Minibinder design against an archaeal 3,4-dihydroxy-2-butanone 4-phosphate synthase

The target is an archaeal 3,4-dihydroxy-2-butanone 4-phosphate synthase, an enzyme of riboflavin biosynthesis.

Target sequence: MGGSCDVDAKLTDGLSAACEALRTGEPLLLYDAPGREGETDIIFAAQHATPDRVRLLRQRGGGLVFIAVVYSAAQRLGLPFMDAVLNSAAADYPALAGLKAHDLPYDSRSSFSLWLNARDTYTGITDRDRARTVSAFSELVAAELEPDAARLLLGEQFRSPGHVPVCVAHPDGLVGRQGHTELMVALVAMAGLPPVALGCEMLADDGGRLPPEAAVAWAKAGGHPFLEGHEIVAAWVASA

Starting binder, 70 residues: SEEQAEYDRAVIAMLEMYLEDSEIDLEEKKRARLGLPPKYGAPGESKLTEEELEAIIEIYRKALEPLYAK

Computed backbone of the complex, before any changes:
């Protein structure tokens, strides 16, 4: 898809602001469609992961602090979808066959891959250690290494399981799935950055998801962009 | 090819879903501006302006036209 960076200025003020936030390492909020999870995530470009930004995700999101990465990069690194790993292991661990996620209420499959810690972290769970895992992963993706080299360095630099889950975008990108994983990596690519995002779901104190009106209020108070999936999909279509 | 036709069907499905959702949001914003109650059971949640929604709807419609012609 050509011209992704040029498209961001022509559709909505929110899209332009979101791309600028990604480039400068500022947070943005991303709401998917009502027919999806109906959730808002706080997002950074993964290359900008710092302890303070992971802290923001922990304190204001409260959900899972995860990496989203494009399929081609995951394929180059040898990172599988977790359901493929479980299916492969079911011959030796028959209970895994019963754990298939075929009945998700909002999707036909999960985007989860493996959990990672960078080997140069301490416990792996702290704001510092998770920020290091995320930034190191982004650096590895950005190097665009040949598969054999990429897979060797993945094993030299990371271990699994760990404390940072990796979510892999659908092989067909936004056409195949319109979840936060696909939206995030499409947006980061539109900003002209390595297609790796750092995200966290915004949760409410009542045990549910944060309502979108509360997420908008928080974004407004902090001067952060609030972007809807529609804006990303429309920009993607227009750039085609 | 059959792969290309399958891909095109997936694109159509995605665009139709987003188009319908955008049209609902636009209708609800117009109704709110005119002081009318929501048509689809609740006010729309989109924070886009009517002008932004109209632009997005046009993008979806233009993208669908050649796909429907196939």
């Amino acid at each position: 898809m050509g011209g992704s960076c040029d498209v961001d200025a022509k559709l909505t003020d929110g899209l332009s602001a979101a791309c600028e936030a990604l480039r400068t390492g500022e947070p943005l909020l991303l709401y998917d469609a009502p027919g999806r999870e109906g959730e808002t995530d706080i997002i950074f470009a993964a290359q900008h992961a710092t302890p303070d930004r992971v802290r923001l995700l922990r304190q204001r999101g409260g959900g899972l602090v995860f990496i989203a990465v494009v399929y081609s990069a995951a394929q180059r690194l040898g990172l599988p979808f977790m359901d493929a790993v479980l299916n492969s292991a079911a011959a030796d661990y028959p209970a895994l066959a019963g754990l298939k996620a075929h009945d998700l209420p909002y999707d036909s499959r999960s985007s989860f891959s493996l959990w990672l810690n960078a080997r140069d972290t301490y416990t792996g769970i702290t704001d510092r250690d998770r920020a290091r895992t995320v930034s190191a992963f982004s650096e590895l993706v950005a190097a665009e290494l040949e598969p054999d080299a990429a897979r060797l360095l993945l094993g030299e630099q990371f271990r699994s399981p760990g404390h940072v889950p990796v979510c892999v975008a659908h092989p067909d990108g936004l056409v195949g799935r319109q979840g936060h994983t696909e939206l995030m990596v499409a947006l980061v690519a539109m900003a002209g950055l390595p297609p790796v995002a750092l995200g966290c779901e915004m949760l409410a104190d009542d045990g549910g998801r944060l309502p979108p009106e509360a997420a908008v209020a928080w974004a407004k108070a902090g001067g952060h962009p609030f972007l809807e999936g529609h804006e990303i999909v429309a920009a993607w279509v227009a750039s085609a | 090819s059959e792969e290309q036709a399958e891909y095109d069907r997936a694109v159509i499905a995605m665009l139709e879903m987003y188009l319908e959702d955008s049209e609902i949001d636009l209708e609800e914003k117009k109704r709110a501006r005119l002081g009318l109650p929501p048509k689809y059971g609740a006010p729309g949640e989109s924070k886009l302006t009517e002008e932004e929604l109209e632009a997005i709807i046009e993008i979806y419609r233009k993208a669908l036209e050649p796909l429907y012609a196939k």

The site includes the target's helical stretch from H230 to A238, strand residues Y31, F226 and E228, a helical patch at P212, E213 and V216, and loops carrying L11, T12, V175 and Q178. The binder meets it with two helices and the loop between them. All structures and outcomes here are model predictions, untested by experiment. Each step modifies the incumbent, the best design so far, and is judged against it.

Step 1. The change is P43R, and the predicted call is essentially no effect on binding. Neither proline nor arginine at this binder loop position makes lasting contact with the target. Binder L15 picks up target V237, to no evident benefit, and the starting design remains the incumbent.

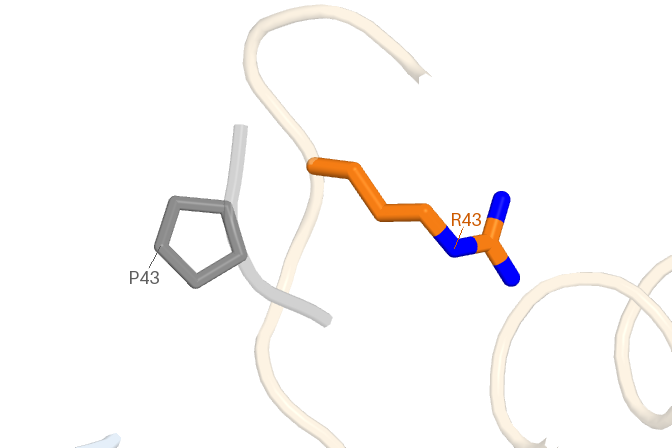
P43R, with the old binder laid onto the new pose and no target residue near enough to draw; close-ups show old side chains in gray, new ones in orange and target residues in blue. These views use one predicted model apiece and draw its polar contacts as dashes; a bond that most other predictions lack is treated as absent in the text.

Step 2. With M14F, P37R and K47F, predicted affinity rises. In helix 1, F14 keeps methionine's contacts with target L174, Q178, V233 and W236 and adds V175. In the loop, F47 retains the backbone hydrogen bond to target E228 and extends its packing from V216 and F226 to P212, E213 and E228, a partly nonpolar patch that plausibly suits a ring. Binder L48 gains a backbone hydrogen bond to target E228, while position 37 stays out of steady contact. All three changes enter the incumbent, their separate contributions unresolved here.

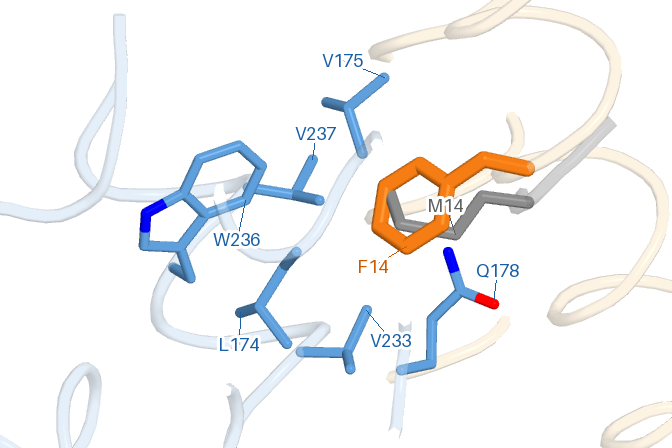
M14F beside target L174, V175, Q178, V233, W236 and V237.

Step 3. Introduce L15F, F47I and E52Q, and predicted binding declines sharply. In the incumbent, L15 rests on target V237, F47 covers the patch around V216, and E52 lies against T12. The variant has no reliable pose, so the loss cannot be traced to any one change.

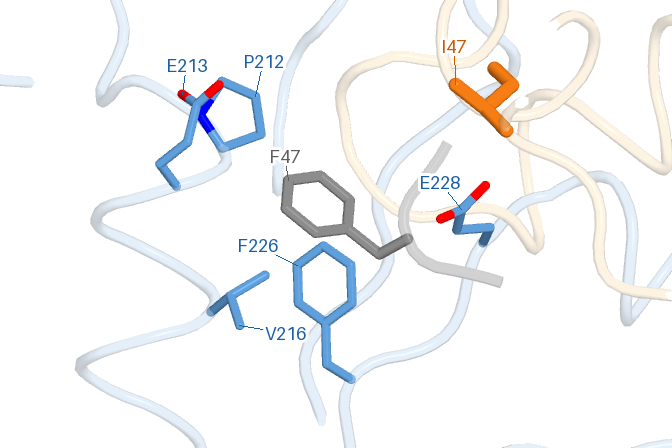
F47I laid onto the earlier design's pose, near target P212, E213, V216, F226 and E228.

Step 4. Next is S46N, predicted to reduce binding greatly. The loop serine hydrogen-bonds to target E228, whereas asparagine only grazes it. Binder L48 also loses its packing on E228, and binder S22 and I56 lose contacts with target H230. A short hydroxyl seems to fit a geometry that the longer amide cannot.

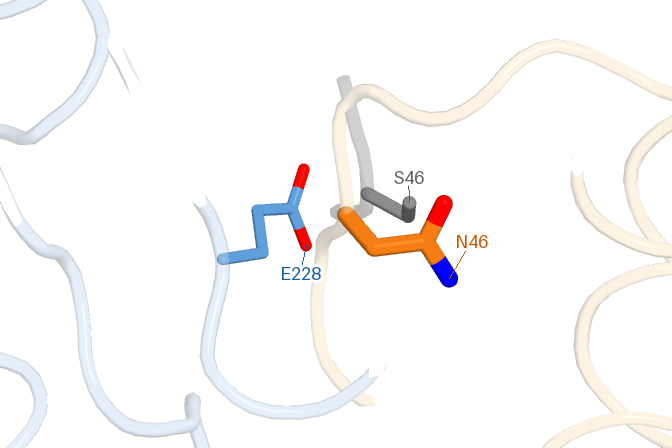
S46N beside target E228.

Step 5. With E52L, predicted affinity falls steeply. The helix 2 glutamate lies against target T12, and leucine leaves the complex without a dependable pose. This position may need a polar group, but that one contact does not explain so large a loss.

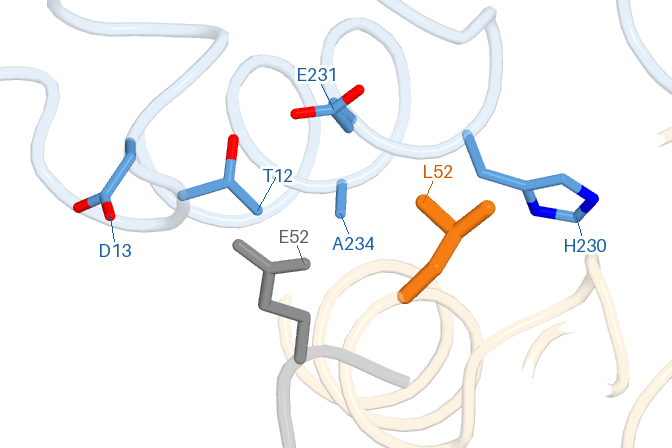
E52L laid onto the earlier design's pose, near target T12, D13, H230, E231 and A234.

Step 6. Introduce S22D and the result is a large predicted decline in binding. The helix 1 serine hydrogen-bonds to target H230, and the aspartate variant cannot be placed with confidence. Added bulk, or another negative charge next to binder D21, may be responsible.

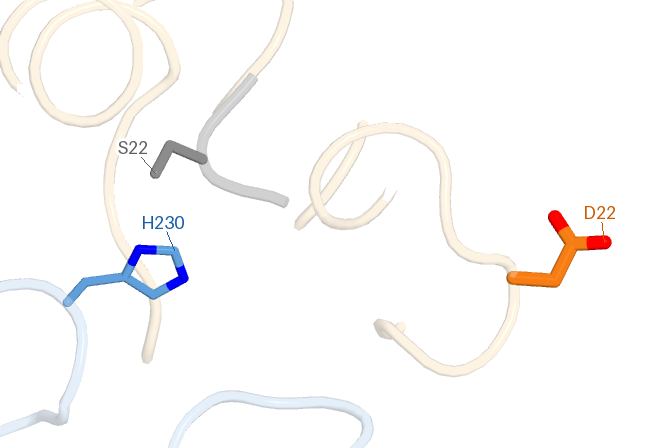
S22D laid onto the earlier design's pose, beside target H230.

Step 7. For S22H, the predicted call is much weaker binding. Histidine packs against target H230 in place of serine's hydrogen bond. Binder Y60 loses its own hydrogen bond to H230, binder L48 loses its backbone bond to target E228, and binder E52 approaches the like-charged target E231. Taken with S22D, this suggests little room for anything larger than serine.

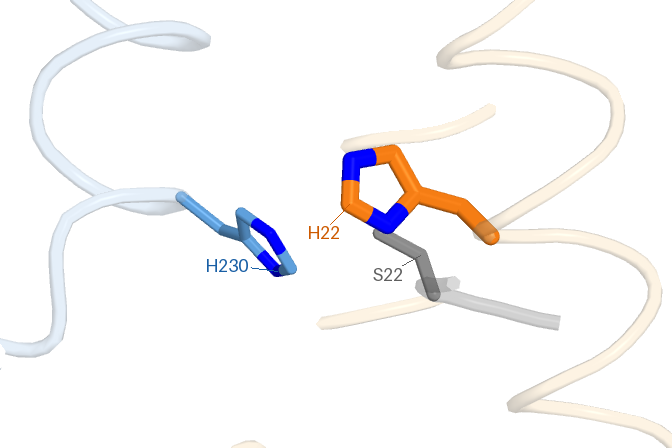
S22H beside target H230.

Step 8. With Y18V, L48K and E52W, predicted affinity drops far below the incumbent's, and no trustworthy pose emerges. The changes remove a ring lying across target Q178, H230 and V233, put a charge where leucine packs on target E228 and E231, and add bulk by target T12. Any of these could be costly.

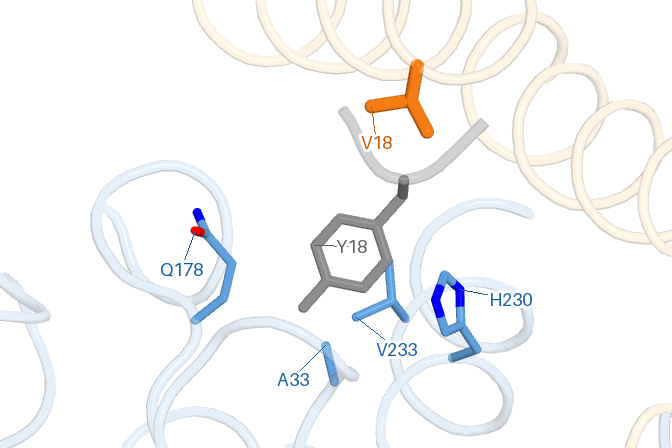
Y18V laid onto the earlier design's pose, near target A33, Q178, H230 and V233.

Step 9. Introduce D25N, S46N and I59Y, and modelled binding declines heavily, with the pose left uncertain. S46N is already damaging alone, so little is learned about the others. Binder D25 only brushes target P34 and H230, while I59 sits among target L11, A234, V237 and A238, a nonpolar surface well matched to isoleucine.

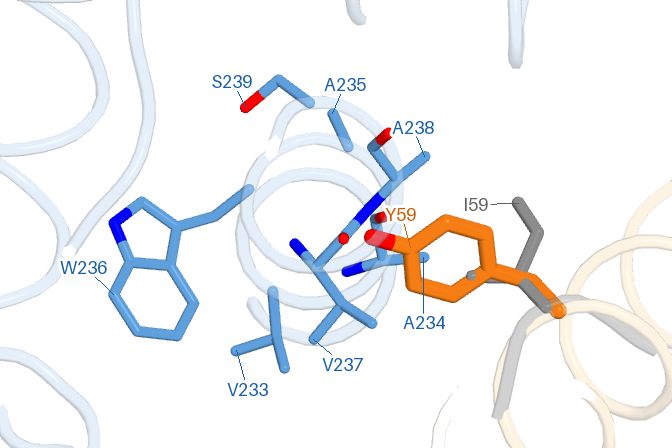
I59Y laid onto the earlier design's pose, against target residues V233 through S239.

Step 10. The reversion F14M is predicted to leave binding about the same. Methionine keeps target Q178 and W236 but gives up L174, V175 and V233. The ring's extra contacts therefore seem to add little, which points to K47F as the likelier source of the gain in step 2, although P37R is not excluded. The incumbent keeps F14.

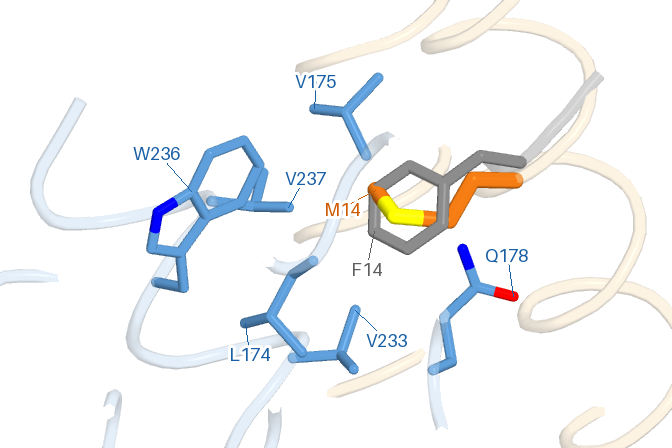
F14M beside target L174, V175, Q178, V233, W236 and V237.

Step 11. With Y7I, D21Y and A63D, predicted affinity falls sharply. In the incumbent, Y7 leans on target V175, and D21 and A63 make glancing contact with target H230 and V237, respectively. Aspartate beside a nonpolar valine could be unfavorable, but with no credible pose the changes cannot be separated.

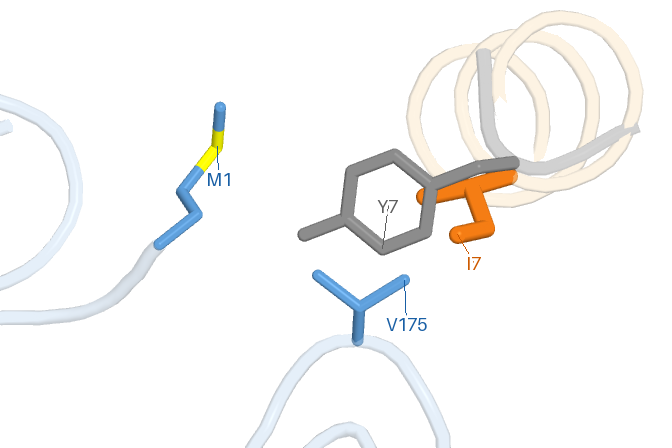
Y7I laid onto the earlier design's pose, near target M1 and V175.

Step 12. Introduce A10F, E45L and L48Y, and a large predicted loss of binding follows. Binder A10 and E45 sit at the margins, by target V175 and Y31 respectively, whereas L48 fits against target E228 and E231. Tyrosine might crowd that spot, though the variant gives no settled pose to check.

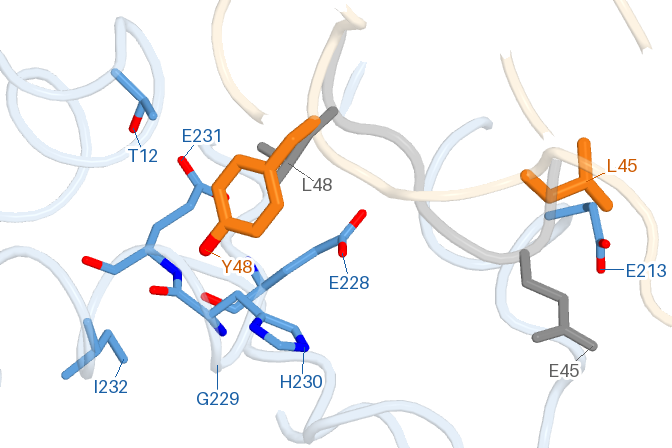
L48Y and E45L laid onto the earlier design's pose, near target T12, E213 and E228 through I232.

Step 13. For Y18P, D25E and E52R, the predicted call is greatly reduced binding. R52 trades packing on target T12 for a salt bridge with target E231, and E25 packs on target P34. However, P18 keeps only target H230, losing Q178 and V233, and binder Y7 leaves target V175. Proline disrupting helix 1 is a plausible cause, and the new salt bridge does not rescue the combination.

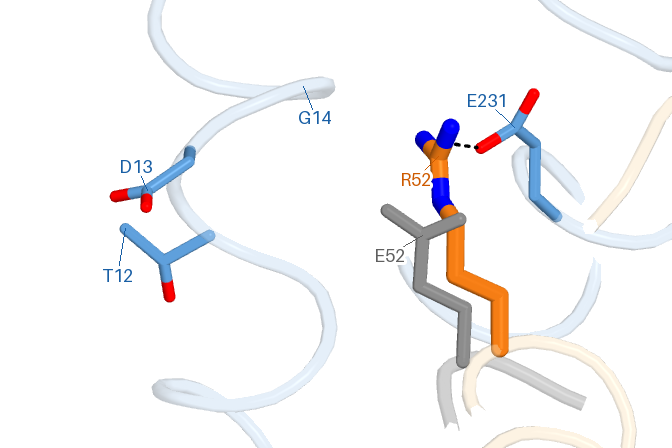
E52R near target T12, D13, G14 and E231.

Step 14. With F14Q, M17A and L48I, predicted affinity is far lower and the pose is unresolved. Glutamine puts a polar group where F14 meets target L174, V175 and W236, alanine shortens a side chain that skims target Q178, and isoleucine adds branching near the backbone bonded to target E228. Which matters most is unknown.

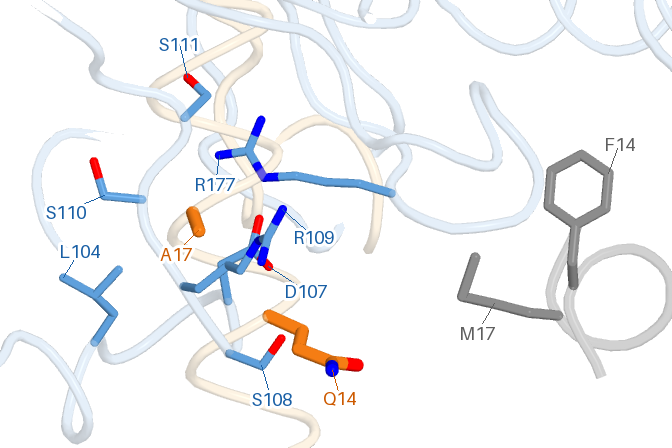
F14Q and M17A laid onto the earlier design's pose, with target L104, D107 through S111, and R177 drawn.

Step 15. Introduce F47G and predicted binding declines severely, with no convincing pose. Glycine removes the side chain covering target P212, E213, V216 and F226. It also makes the loop more flexible where its backbone bonds to target E228, so both packing and loop shape probably suffer.

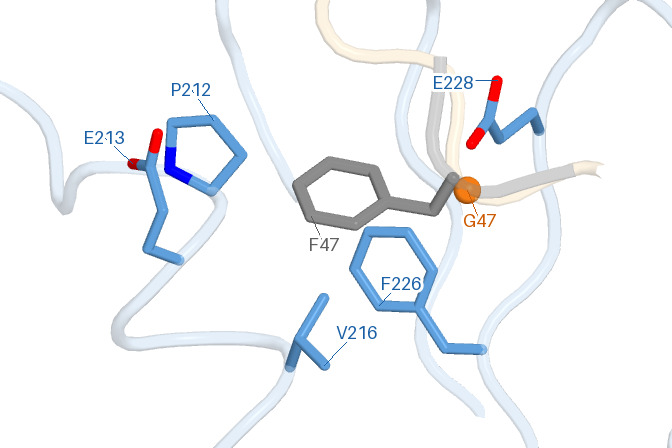
F47G with target P212, E213, V216, F226 and E228.

Step 16. The change is D25I, and the predicted call is enhanced binding. Aspartate brushes target P34 and H230, and isoleucine brushes only H230. The larger differences lie elsewhere: binder D21 takes over from S22 in hydrogen-bonding to target H230, and binder E45 gains a backbone hydrogen bond to target Y31. Removing a charge near D21, or steadying helix 1, may help indirectly. I25 joins the incumbent.

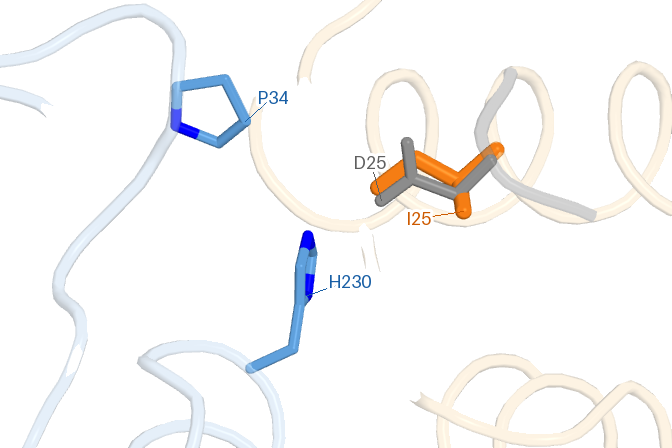
D25I near target P34 and H230.

Step 17. With V11K, predicted affinity rises. Lysine packs on target V175 as valine does, presumably through its hydrocarbon stem. Binder F14 loses target W236 and V237, and binder L15 loses V237, so the contacts do not account for the gain. Lysine's greater helix propensity, or its charge facing an acidic target, could contribute. K11 is carried forward.

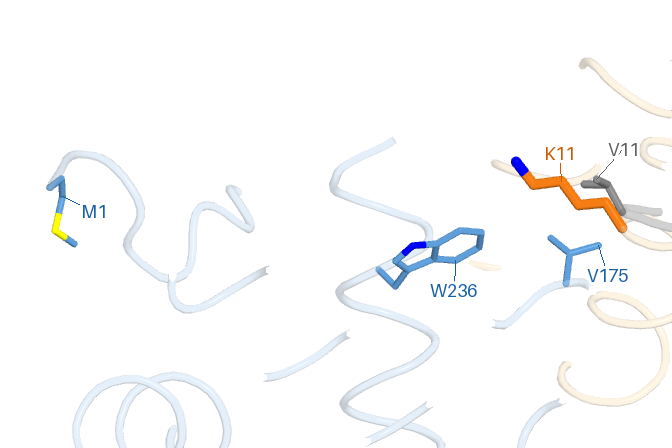
V11K near target M1, V175 and W236.

Step 18. Introduce E52D and there is no appreciable shift in predicted binding. Aspartate lies against target T12 just as glutamate does. Set beside E52L, this suggests that acidic or polar character matters more than length. The incumbent keeps E52.

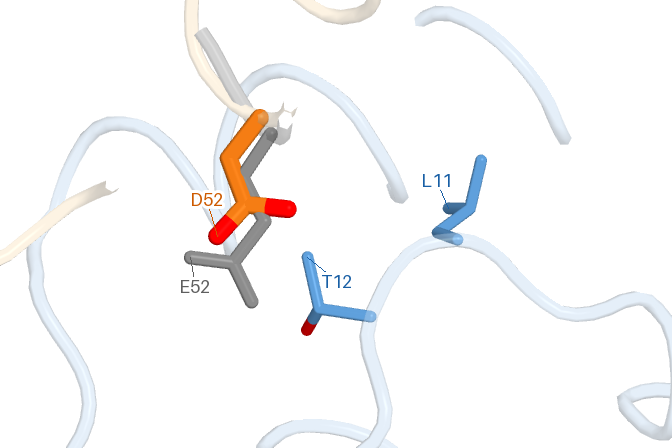
E52D beside target L11 and T12.

The best design overall is the one from step 17, carrying V11K, M14F, D25I, P37R and K47F. It has a confidently modelled interface and is predicted to bind far better than the start.

Final binder: SEEQAEYDRAKIAFLEMYLEDSEIILEEKKRARLGLRPKYGAPGESFLTEEELEAIIEIYRKALEPLYAK

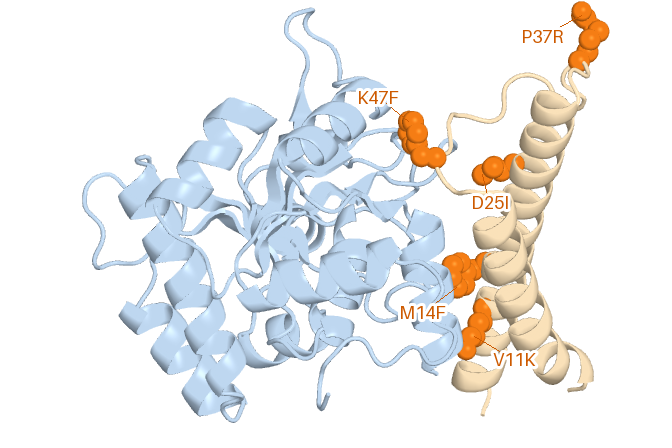
The final complex, with the target in pale blue, the binder in pale orange and side chains that differ from the start as orange spheres.

The predictions favor a binder loop held along the target's strand at E228, with serine at 46 and backbone hydrogen bonds from 47 and 48. Position 47 appears to want a large side chain, phenylalanine being the best seen, over target V216 and F226. Leucine at 48 is the safest choice, although its replacements occur only alongside other changes.

Around target H230, the favored binder arrangement is hydrogen bonds from D21 and Y60, packing from Y18 and I56, a small serine at 22, and isoleucine over aspartate at 25. Toward target V175, lysine is preferred to valine at 11, and phenylalanine or methionine serves at 14. Binder I59 covers the nonpolar surface at target L11, A234, V237 and A238, and either acid suits position 52 beside target T12.

The clearest predicted liabilities in the binder are asparagine at 46, glycine at 47, aspartate or histidine at 22, and leucine at 52. Proline within helix 1 is also best avoided, though that rests on general chemistry and one combined variant.